# Minibinder mutations against the cell fate regulator YlbF

Target, YlbF (YheA/YmcA/DUF963 family) from Thermoactinomycetaceae, possibly a single domain: MTTANPYDKAYELARALQNSDEMKGLQTSWHKASQHPDHRRILEQYRQIAGEVQALQMQGRKPRQEMMNELNRLMDEIRSDPQLFQYMEAEVRVGQLMTDIMRILGEPLQEIHKQRAVD

Starting minibinder, 94 residues: MSLEELEELIEKYLEKVADPKNSEEVQELKIEIIAEIRELLKDPENFAAVFILIVKAGYEAKDKAKDKEAKFMIQIGYQSLINVLQFIAEENKS

Backbone model:
């Protein structure tokens, strides 16, 4: 008789995400990396330039080569430091988990869209 | 334009994203992909199909990647396309 309530299941999913090994790994690796002020600065600079690059691309504009060179240089610094790289890998793993969950959730919605438009 | 044409662009983008030598071509491909996603999302019905296409292409590119560094860069690449898709979808709701 009990029917699954999508909101109840979404809250259960949110709790599972919060307690996942991926989220715990991200928290742990952030703690280790952020103890060094230089690491925090590098990560912030990377995020800032990456955001600027995407903002330009969303406007149909190419970032200047100097900006791309700086983004690549920051990524090389991150990859060369084990704690920074561990943090970036953990962030990427959380992103993968979220992407997989979104794919699973989207499959039922895709079937509805095939039958009718959804605004 | 079609989902098949978008798929070809994304596959090419993900093949090239890991090598800094391809930086100019990768930027041109991404701008082209963004424009095509905007066109397809004029029909909101296309959101789920585009999302699944990006994820499928990303997973396949990671499976073919030669090493861990390439897999890492490919994952960043297709995650950026998912962010693009979500941003465009939110723009259309406003």
């Amino acid at each position: 008789m009990t029917t699954a309530n999508p909101y109840d299941k979404a809250y259960e999913l949110a709790r599972a995400l919060q307690n996942s090994d991926e989220m715990k790994g991200l928290q742990t690796s952030w703690h280790k990396a952020s103890q060094h002020p230089d690491h925090r600065r590098i990560l912030e600079q990377y995020r800032q330039i990456a955001g600027e690059v995407q903002a330009l691309q969303m406007q149909g504009r190419k970032p200047r080569q100097e900006m791309m060179n700086e983004l690549n240089r920051l990524m090389d610094e991150i990859r060369s430091d084990p704690q920074l790289f561990q943090y970036m890998e953990a962030e990427v793993r959380v992103g993968q988990l979220m992407t997989d969950i979104m794919r699973i959730l989207g499959e039922p919605l895709q079937e509805i869209h095939k039958q009718r438009a959804v605004d | 334009m079609s989902l098949e044409e978008l798929e070809e662009l994304i596959e090419k983008y993900l093949e090239k994203v890991a090598d800094p030598k391809n930086s100019e071509e990768v930027q041109e491909l991404k701008i082209e992909i963004i424009a095509e996603i905007r066109e397809l999302l004029k029909d909101p019905e296309n959101f789920a199909a585009v999302f699944i296409l990006i994820v499928k292409a990303g997973y396949e590119a990671k499976d073919k990647a030669k090493d861990k560094e390439a897999k890492f860069m490919i994952q960043i690449g297709y995650q950026s396309l998912i962010n693009v898709l979500q941003f465009i979808a939110e723009e259309n709701k406003s």

The site is mostly helical. Binder helix 2 meets the target around Gln57, Met58 and the Gly60–Pro63 loop, helix 3 lies along Gln96 to His113, and helix 4 reaches Met58 and the surface from Met75 to Met102. All structures and binding effects here are computed rather than measured, and may be mistaken. Each trial mutates the baseline, the best design up to that point.

## Trial 1: Ser23Gln, Glu24Trp, Ala49Val

Together these mutations leave predicted binding about level, and none is kept. In helix 2, Gln23 reaches further than serine, resting on the target's Met68 and hydrogen bonding to its Asn72. Trp24 lies against target Lys62 but lacks glutamate's salt bridge. In helix 3, Val49 only grazes the target, as alanine did.

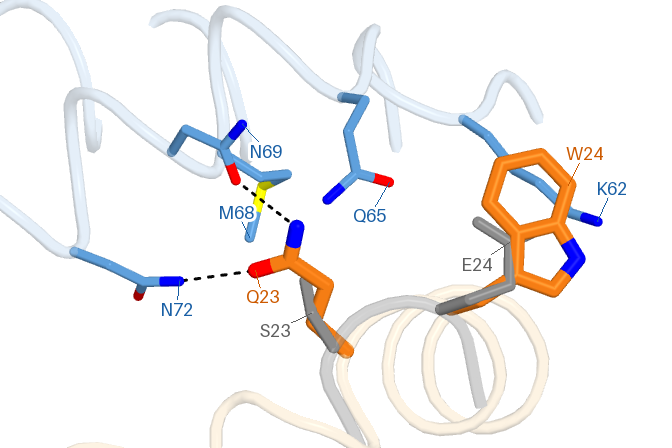
Ser23Gln and Glu24Trp near target Lys62, Met68 and Asn72, with old side chains gray, new ones orange and target residues blue. In every panel, a dashed line is a polar contact in that particular model; the text goes by what most predictions agree on, which may be fewer bonds.

## Trial 2: Ala48Trp

Ala48Trp, in helix 3, gives a predicted gain and joins the baseline. Alanine touched the target's Gln110, whereas tryptophan covers its Gly106 and Leu109. Binder Ile52 also settles against target Glu107 and Gln110. Glycine leaves an open patch on a helix, and the broad indole ring probably helps by filling it.

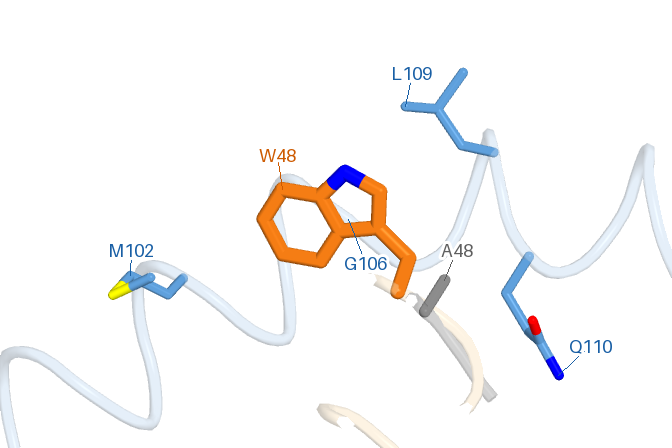
Ala48Trp with target Met102, Gly106, Leu109 and Gln110.

## Trial 3: Glu69Ser

Glu69Ser, in helix 4, makes no real predicted difference and is dropped. Glutamate's packing and salt bridge with the target's Arg79 give way to a hydrogen bond, and binder Met73 moves against that arginine. A negative charge appears dispensable here.

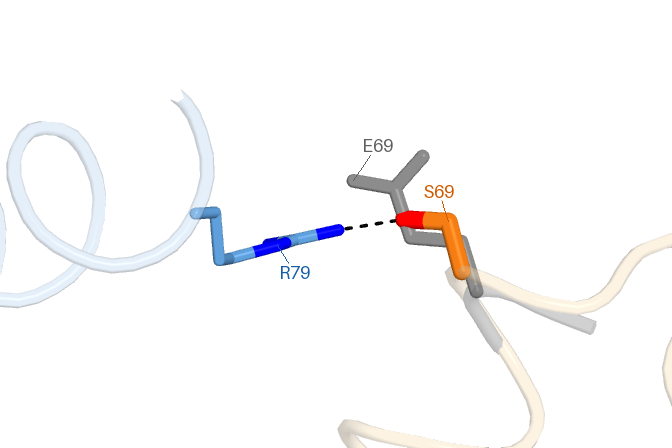
Glu69Ser beside target Arg79.

## Trial 4: Glu24Asn

With Glu24Asn, predicted binding holds steady and the baseline stands. The salt bridge from helix 2 to the target's Lys62 becomes a neutral hydrogen bond. Water competes for exposed charges, which may be why the trade costs so little.

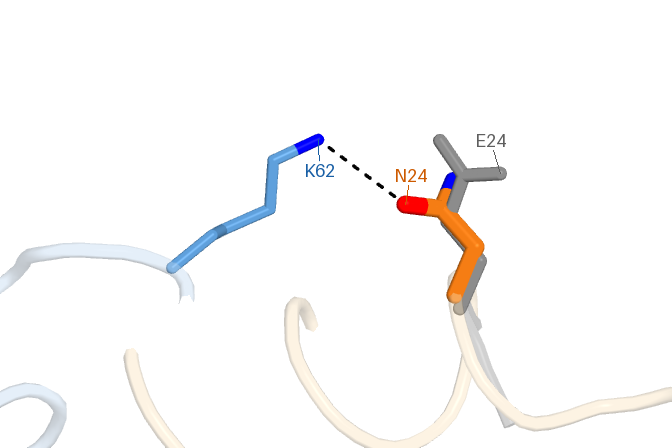
Glu24Asn beside target Lys62.

## Trial 5: Glu24Asn, Gln27Ser, Lys68Arg

This combination brings a predicted gain and becomes the baseline. Asn24 now hydrogen bonds to the target's Gln65, leaving its Lys62. Ser27 exchanges glutamine's contact with target Met68 for a hydrogen bond to target Gln57. Binder Ser23 and Lys30 add bonds to target Asn72 and Gln54, respectively. In helix 4, where lysine only brushed the target's Glu89, Arg68 forms a salt bridge with it and lies on target Phe85.

Glu24Asn was neutral alone, so the gain presumably needs at least one of the other mutations.

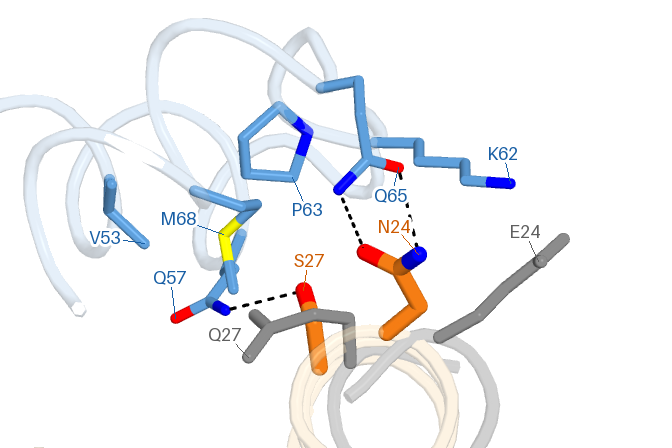
Gln27Ser and Glu24Asn among target Gln57, Lys62, Gln65 and Met68.

## Trial 6: Ile52Leu, Phe87Tyr

The predicted effect of this pair is negligible, and neither is retained. Leu52 in helix 3 leans on the target's Arg103 as isoleucine did. Tyr87 in helix 4 keeps phenylalanine's contact with target Met58, and its hydroxyl gains no partner.

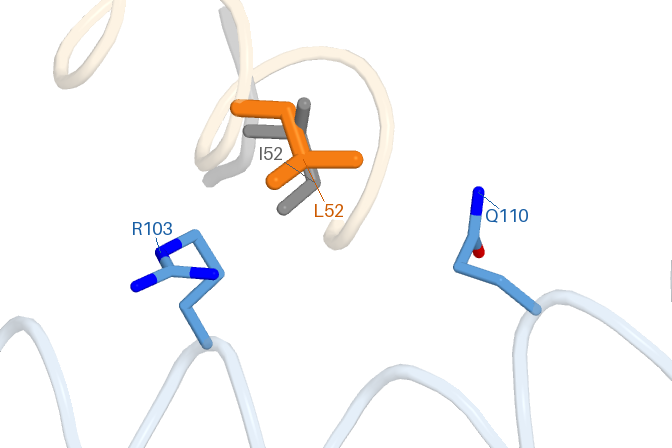
Ile52Leu with target Arg103 and Gln110.

## Trial 7: Asn24Leu, Val55Leu, Gln79Trp

These mutations produce a predicted loss and are discarded. Leu24 replaces the hydrogen bond to the target's Gln65 with packing against Gln65 and Met68. Leu55 in helix 3 presses on target Thr99 and Arg103, which valine only skimmed. Trp79 in helix 4 extends glutamine's contact with target Gly95 to Glu91 and Val92.

The added packing does not explain the loss. The missing hydrogen bond or crowding could be responsible, but no mutation is isolated.

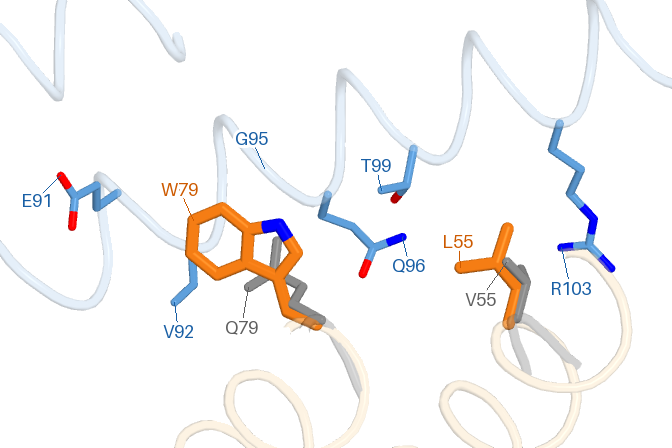
Gln79Trp and Val55Leu near target Glu91, Val92, Gly95, Thr99 and Arg103.

## Trial 8: Ser27Thr, Arg38Ile, Glu69Arg

A predicted loss follows, so the baseline stays. Thr27 lacks serine's hydrogen bond to the target's Gln57. Ile38, also in helix 2, has no lasting contact, whereas arginine bonded to the backbone of target Met58. Arg69 turns the salt bridge with target Arg79 into a meeting of positive charges. Binder Ser23, Asn24 and Lys30 each lose a hydrogen bond too. Both repulsion and the disrupted helix 2 network are plausible causes.

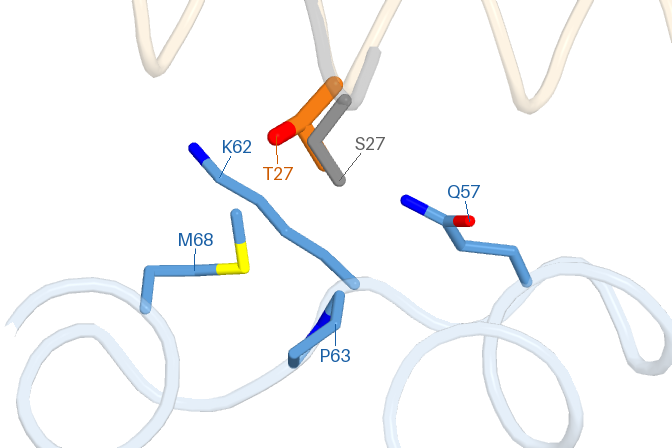
Ser27Thr near target Gln57, Lys62, Pro63 and Met68.

## Trial 9: Glu69Gln, Phe87Gln

The two glutamines yield a predicted gain and are carried forward. Gln69 gives up the salt bridge but hydrogen bonds to both the side chain and backbone of the target's Arg79, while still touching its Phe85. An amide can donate as well as accept hydrogen bonds, which may suit this spot. Gln87 rests on target Met58, as phenylalanine did.

Binder Trp48 also shifts, leaving target Leu109 and adding Arg103, Glu107 and Gln110. Neither mutation is tested alone, so the credit cannot be divided.

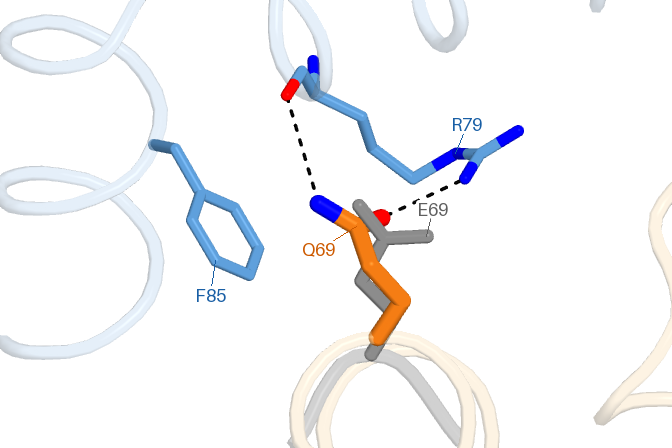
Glu69Gln with target Arg79 and Phe85.

## Trial 10: Ile31Leu

Ile31Leu is about neutral in the prediction and is not adopted. Leucine keeps helix 2's contacts with the target's Gln57 and Gly60 and extends along the loop to Arg61 and Lys62. Binder Ser27 loses its bond to target Gln57, possibly offsetting the extra packing.

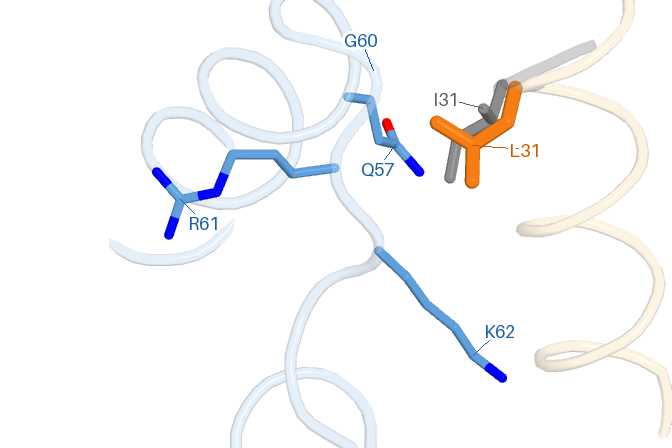
Ile31Leu against target Gln57, Gly60, Arg61 and Lys62.

## Trial 11: Lys30His

Predicted binding hardly moves with Lys30His, and lysine stays. Histidine preserves the packing and hydrogen bond with the target's Gln57 but drops the bond to its Gln54, suggesting that the latter contributes little.

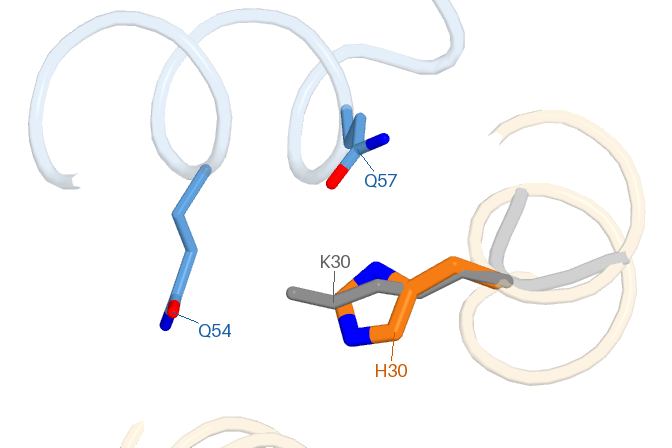
Lys30His with target Gln54 and Gln57.

## Trial 12: Ile34Leu, Phe51Asn, Gln75Ile

The result is a predicted loss, and all are set aside. In helix 2, Leu34 keeps the target's Met58 but releases its Gln57. In helix 3, phenylalanine covered target Thr99, Met102 and Arg103, while the small, polar Asn51 scarcely reaches the last two. In helix 4, Ile75 adds target Gln96 to the existing Val92 contact. Binder Trp48 shifts, and binder Tyr59 loses its bond to target Gln96.

Removing the aromatic ring is a likely cause, although the trial does not isolate it.

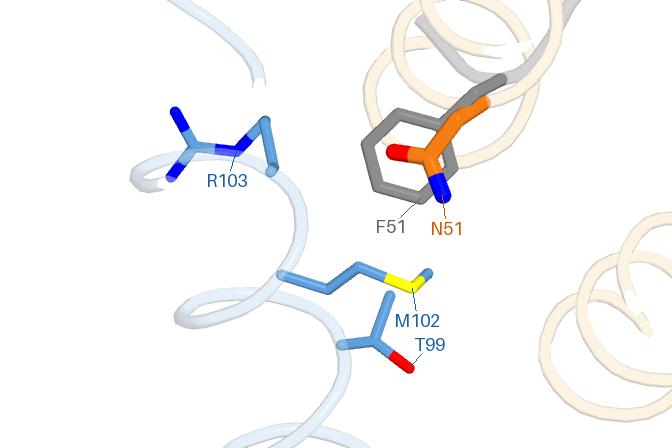
Phe51Asn with target Thr99, Met102 and Arg103.

## Trial 13: Phe72Leu

Phe72Leu shows neither a predicted gain nor a loss, so phenylalanine remains. From helix 4, leucine still meets the target's Phe85, Met88, Glu89 and Val92, but no longer its Met75 or Arg79. A smaller hydrophobic residue seems sufficient for this largely nonpolar patch.

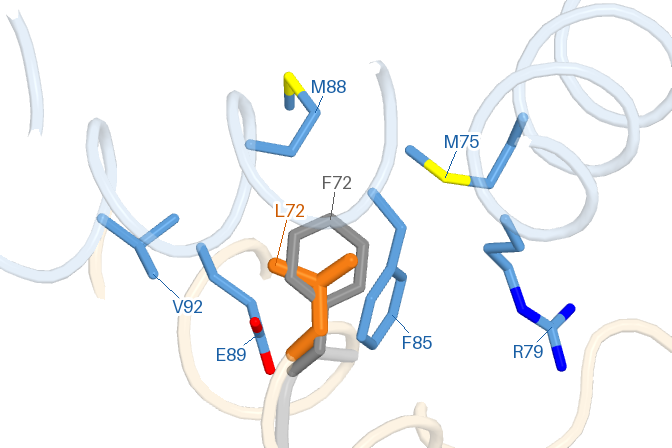
Phe72Leu among target Met75, Arg79, Phe85, Met88, Glu89 and Val92.

## Trial 14: Phe47Ile

The prediction is essentially unchanged by Phe47Ile, which is not kept. This helix 3 phenylalanine only grazed the target's Met102, and isoleucine makes no consistent contact, so there is probably little to lose.

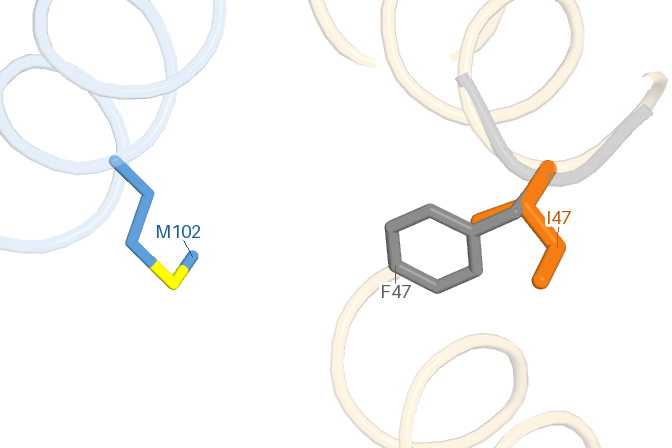
Phe47Ile near target Met102.

## Trial 15: Gln87Met

Gln87Met ties with the baseline in predicted binding and goes no further. Methionine lies on the target's Met58 as glutamine did, and binder Gln79 adds packing and a backbone hydrogen bond with target Val92. Every residue tried at position 87 touches Met58, and greater hydrophobicity offers no evident advantage.

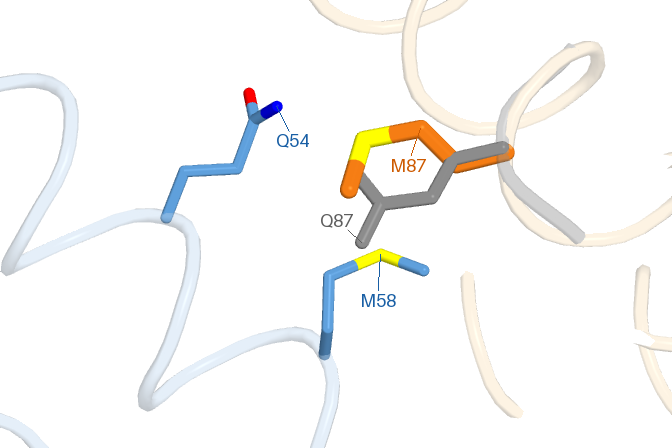
Gln87Met with target Gln54 and Met58.

## Trial 16: Lys62Glu

Reversing the charge in binder helix 3 with Lys62Glu has little predicted effect, and lysine is retained. Both side chains hydrogen bond to the target's Gln96, whose neutral amide can partner either. Binder Trp48 shifts and Tyr59 loses its Gln96 bond much as in trial 12, so those changes alone probably do not explain that loss.

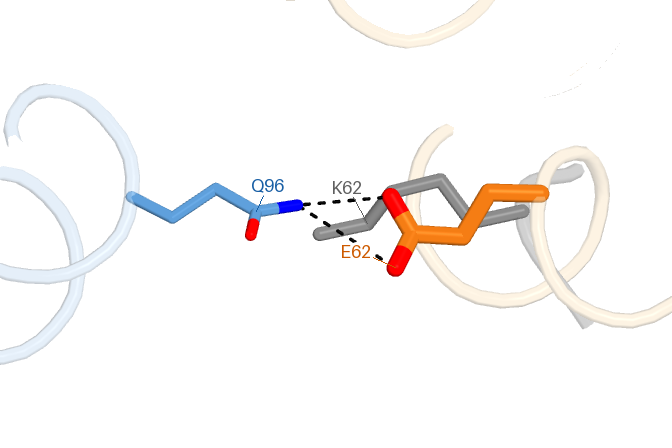
Binder Lys62Glu beside target Gln96.

## Trial 17: Tyr78Thr, Val84Tyr, Glu91Ile

This set ends in a predicted loss and is not carried forward. In helix 4, Thr78 gives up tyrosine's packing and hydrogen bond with the target's Gln96. Tyr84 keeps valine's contact with target Met58, touches its Gln54 and bonds to its Gln57, while binder Lys30 loses its bonds to both glutamines. Ile91, like glutamate, only brushes target Met58. Losing Tyr78, displacing Lys30, or both could account for the result.

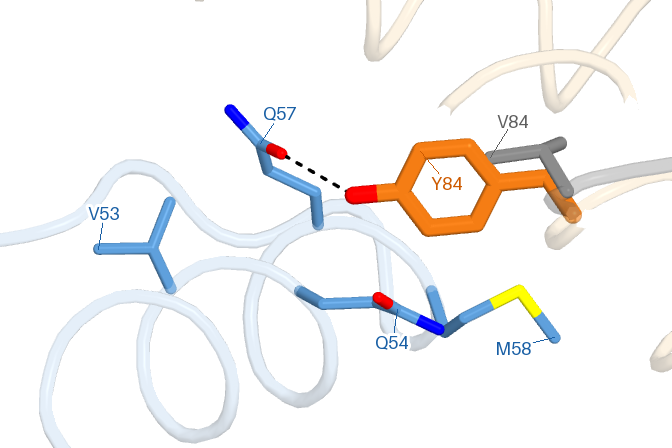
Val84Tyr with target Val53, Gln54, Gln57 and Met58.

## The final design

The best design is the baseline from trial 9, carrying Glu24Asn, Gln27Ser, Ala48Trp, Lys68Arg, Glu69Gln and Phe87Gln. It shows a large predicted gain over the start, and its interface is modelled with confidence.

Final sequence: MSLEELEELIEKYLEKVADPKNSNEVSELKIEIIAEIRELLKDPENFWAVFILIVKAGYEAKDKAKDRQAKFMIQIGYQSLINVLQQIAEENKS

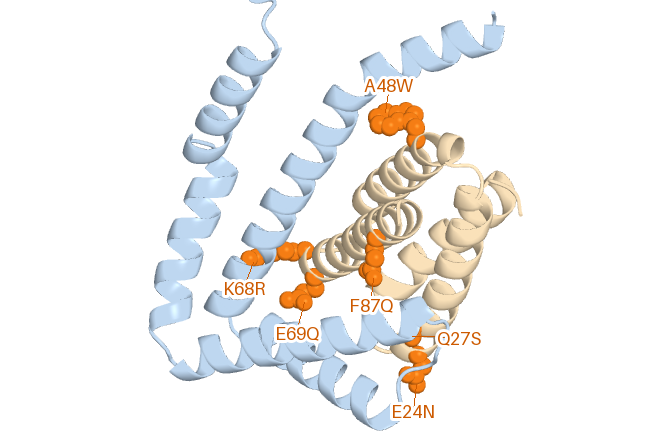
The final complex, with the target pale blue, the binder pale orange and side chains that differ from the start as orange spheres.

## What the target wants from a binder

Along helix 3, the predictions favor broad aromatic side chains. Trp48 over the target's Gly106 is the only mutation to give a predicted gain alone, and Phe51 covers target Thr99, Met102 and Arg103.

In helix 4, they favor a hydrophobic residue, phenylalanine or leucine, at position 72 against target Phe85, Met88 and Val92. Polar partners flank it: Arg68 for target Glu89 and Gln69 for target Arg79, each introduced as part of a group. Tyr78 bonds to target Gln96, and binder Ile34, Val84, Gln87 and Ile88 surround target Met58.

In helix 2, the favored design uses small polar residues, with Ser23, Asn24 and Ser27 bonding to target Asn72, Gln65 and Gln57, respectively. Lys30 also bonds to target Gln57, and Arg38 to the backbone of target Met58.

The predictions argue against a positive charge facing target Arg79, small replacements for binder Phe51 or Tyr78, and changes that break helix 2's hydrogen bonds wholesale, though each warning comes from combined mutations. Extra bulk also accompanies predicted losses at binder positions 55, 79 and 84, so more contact alone is a poor guide.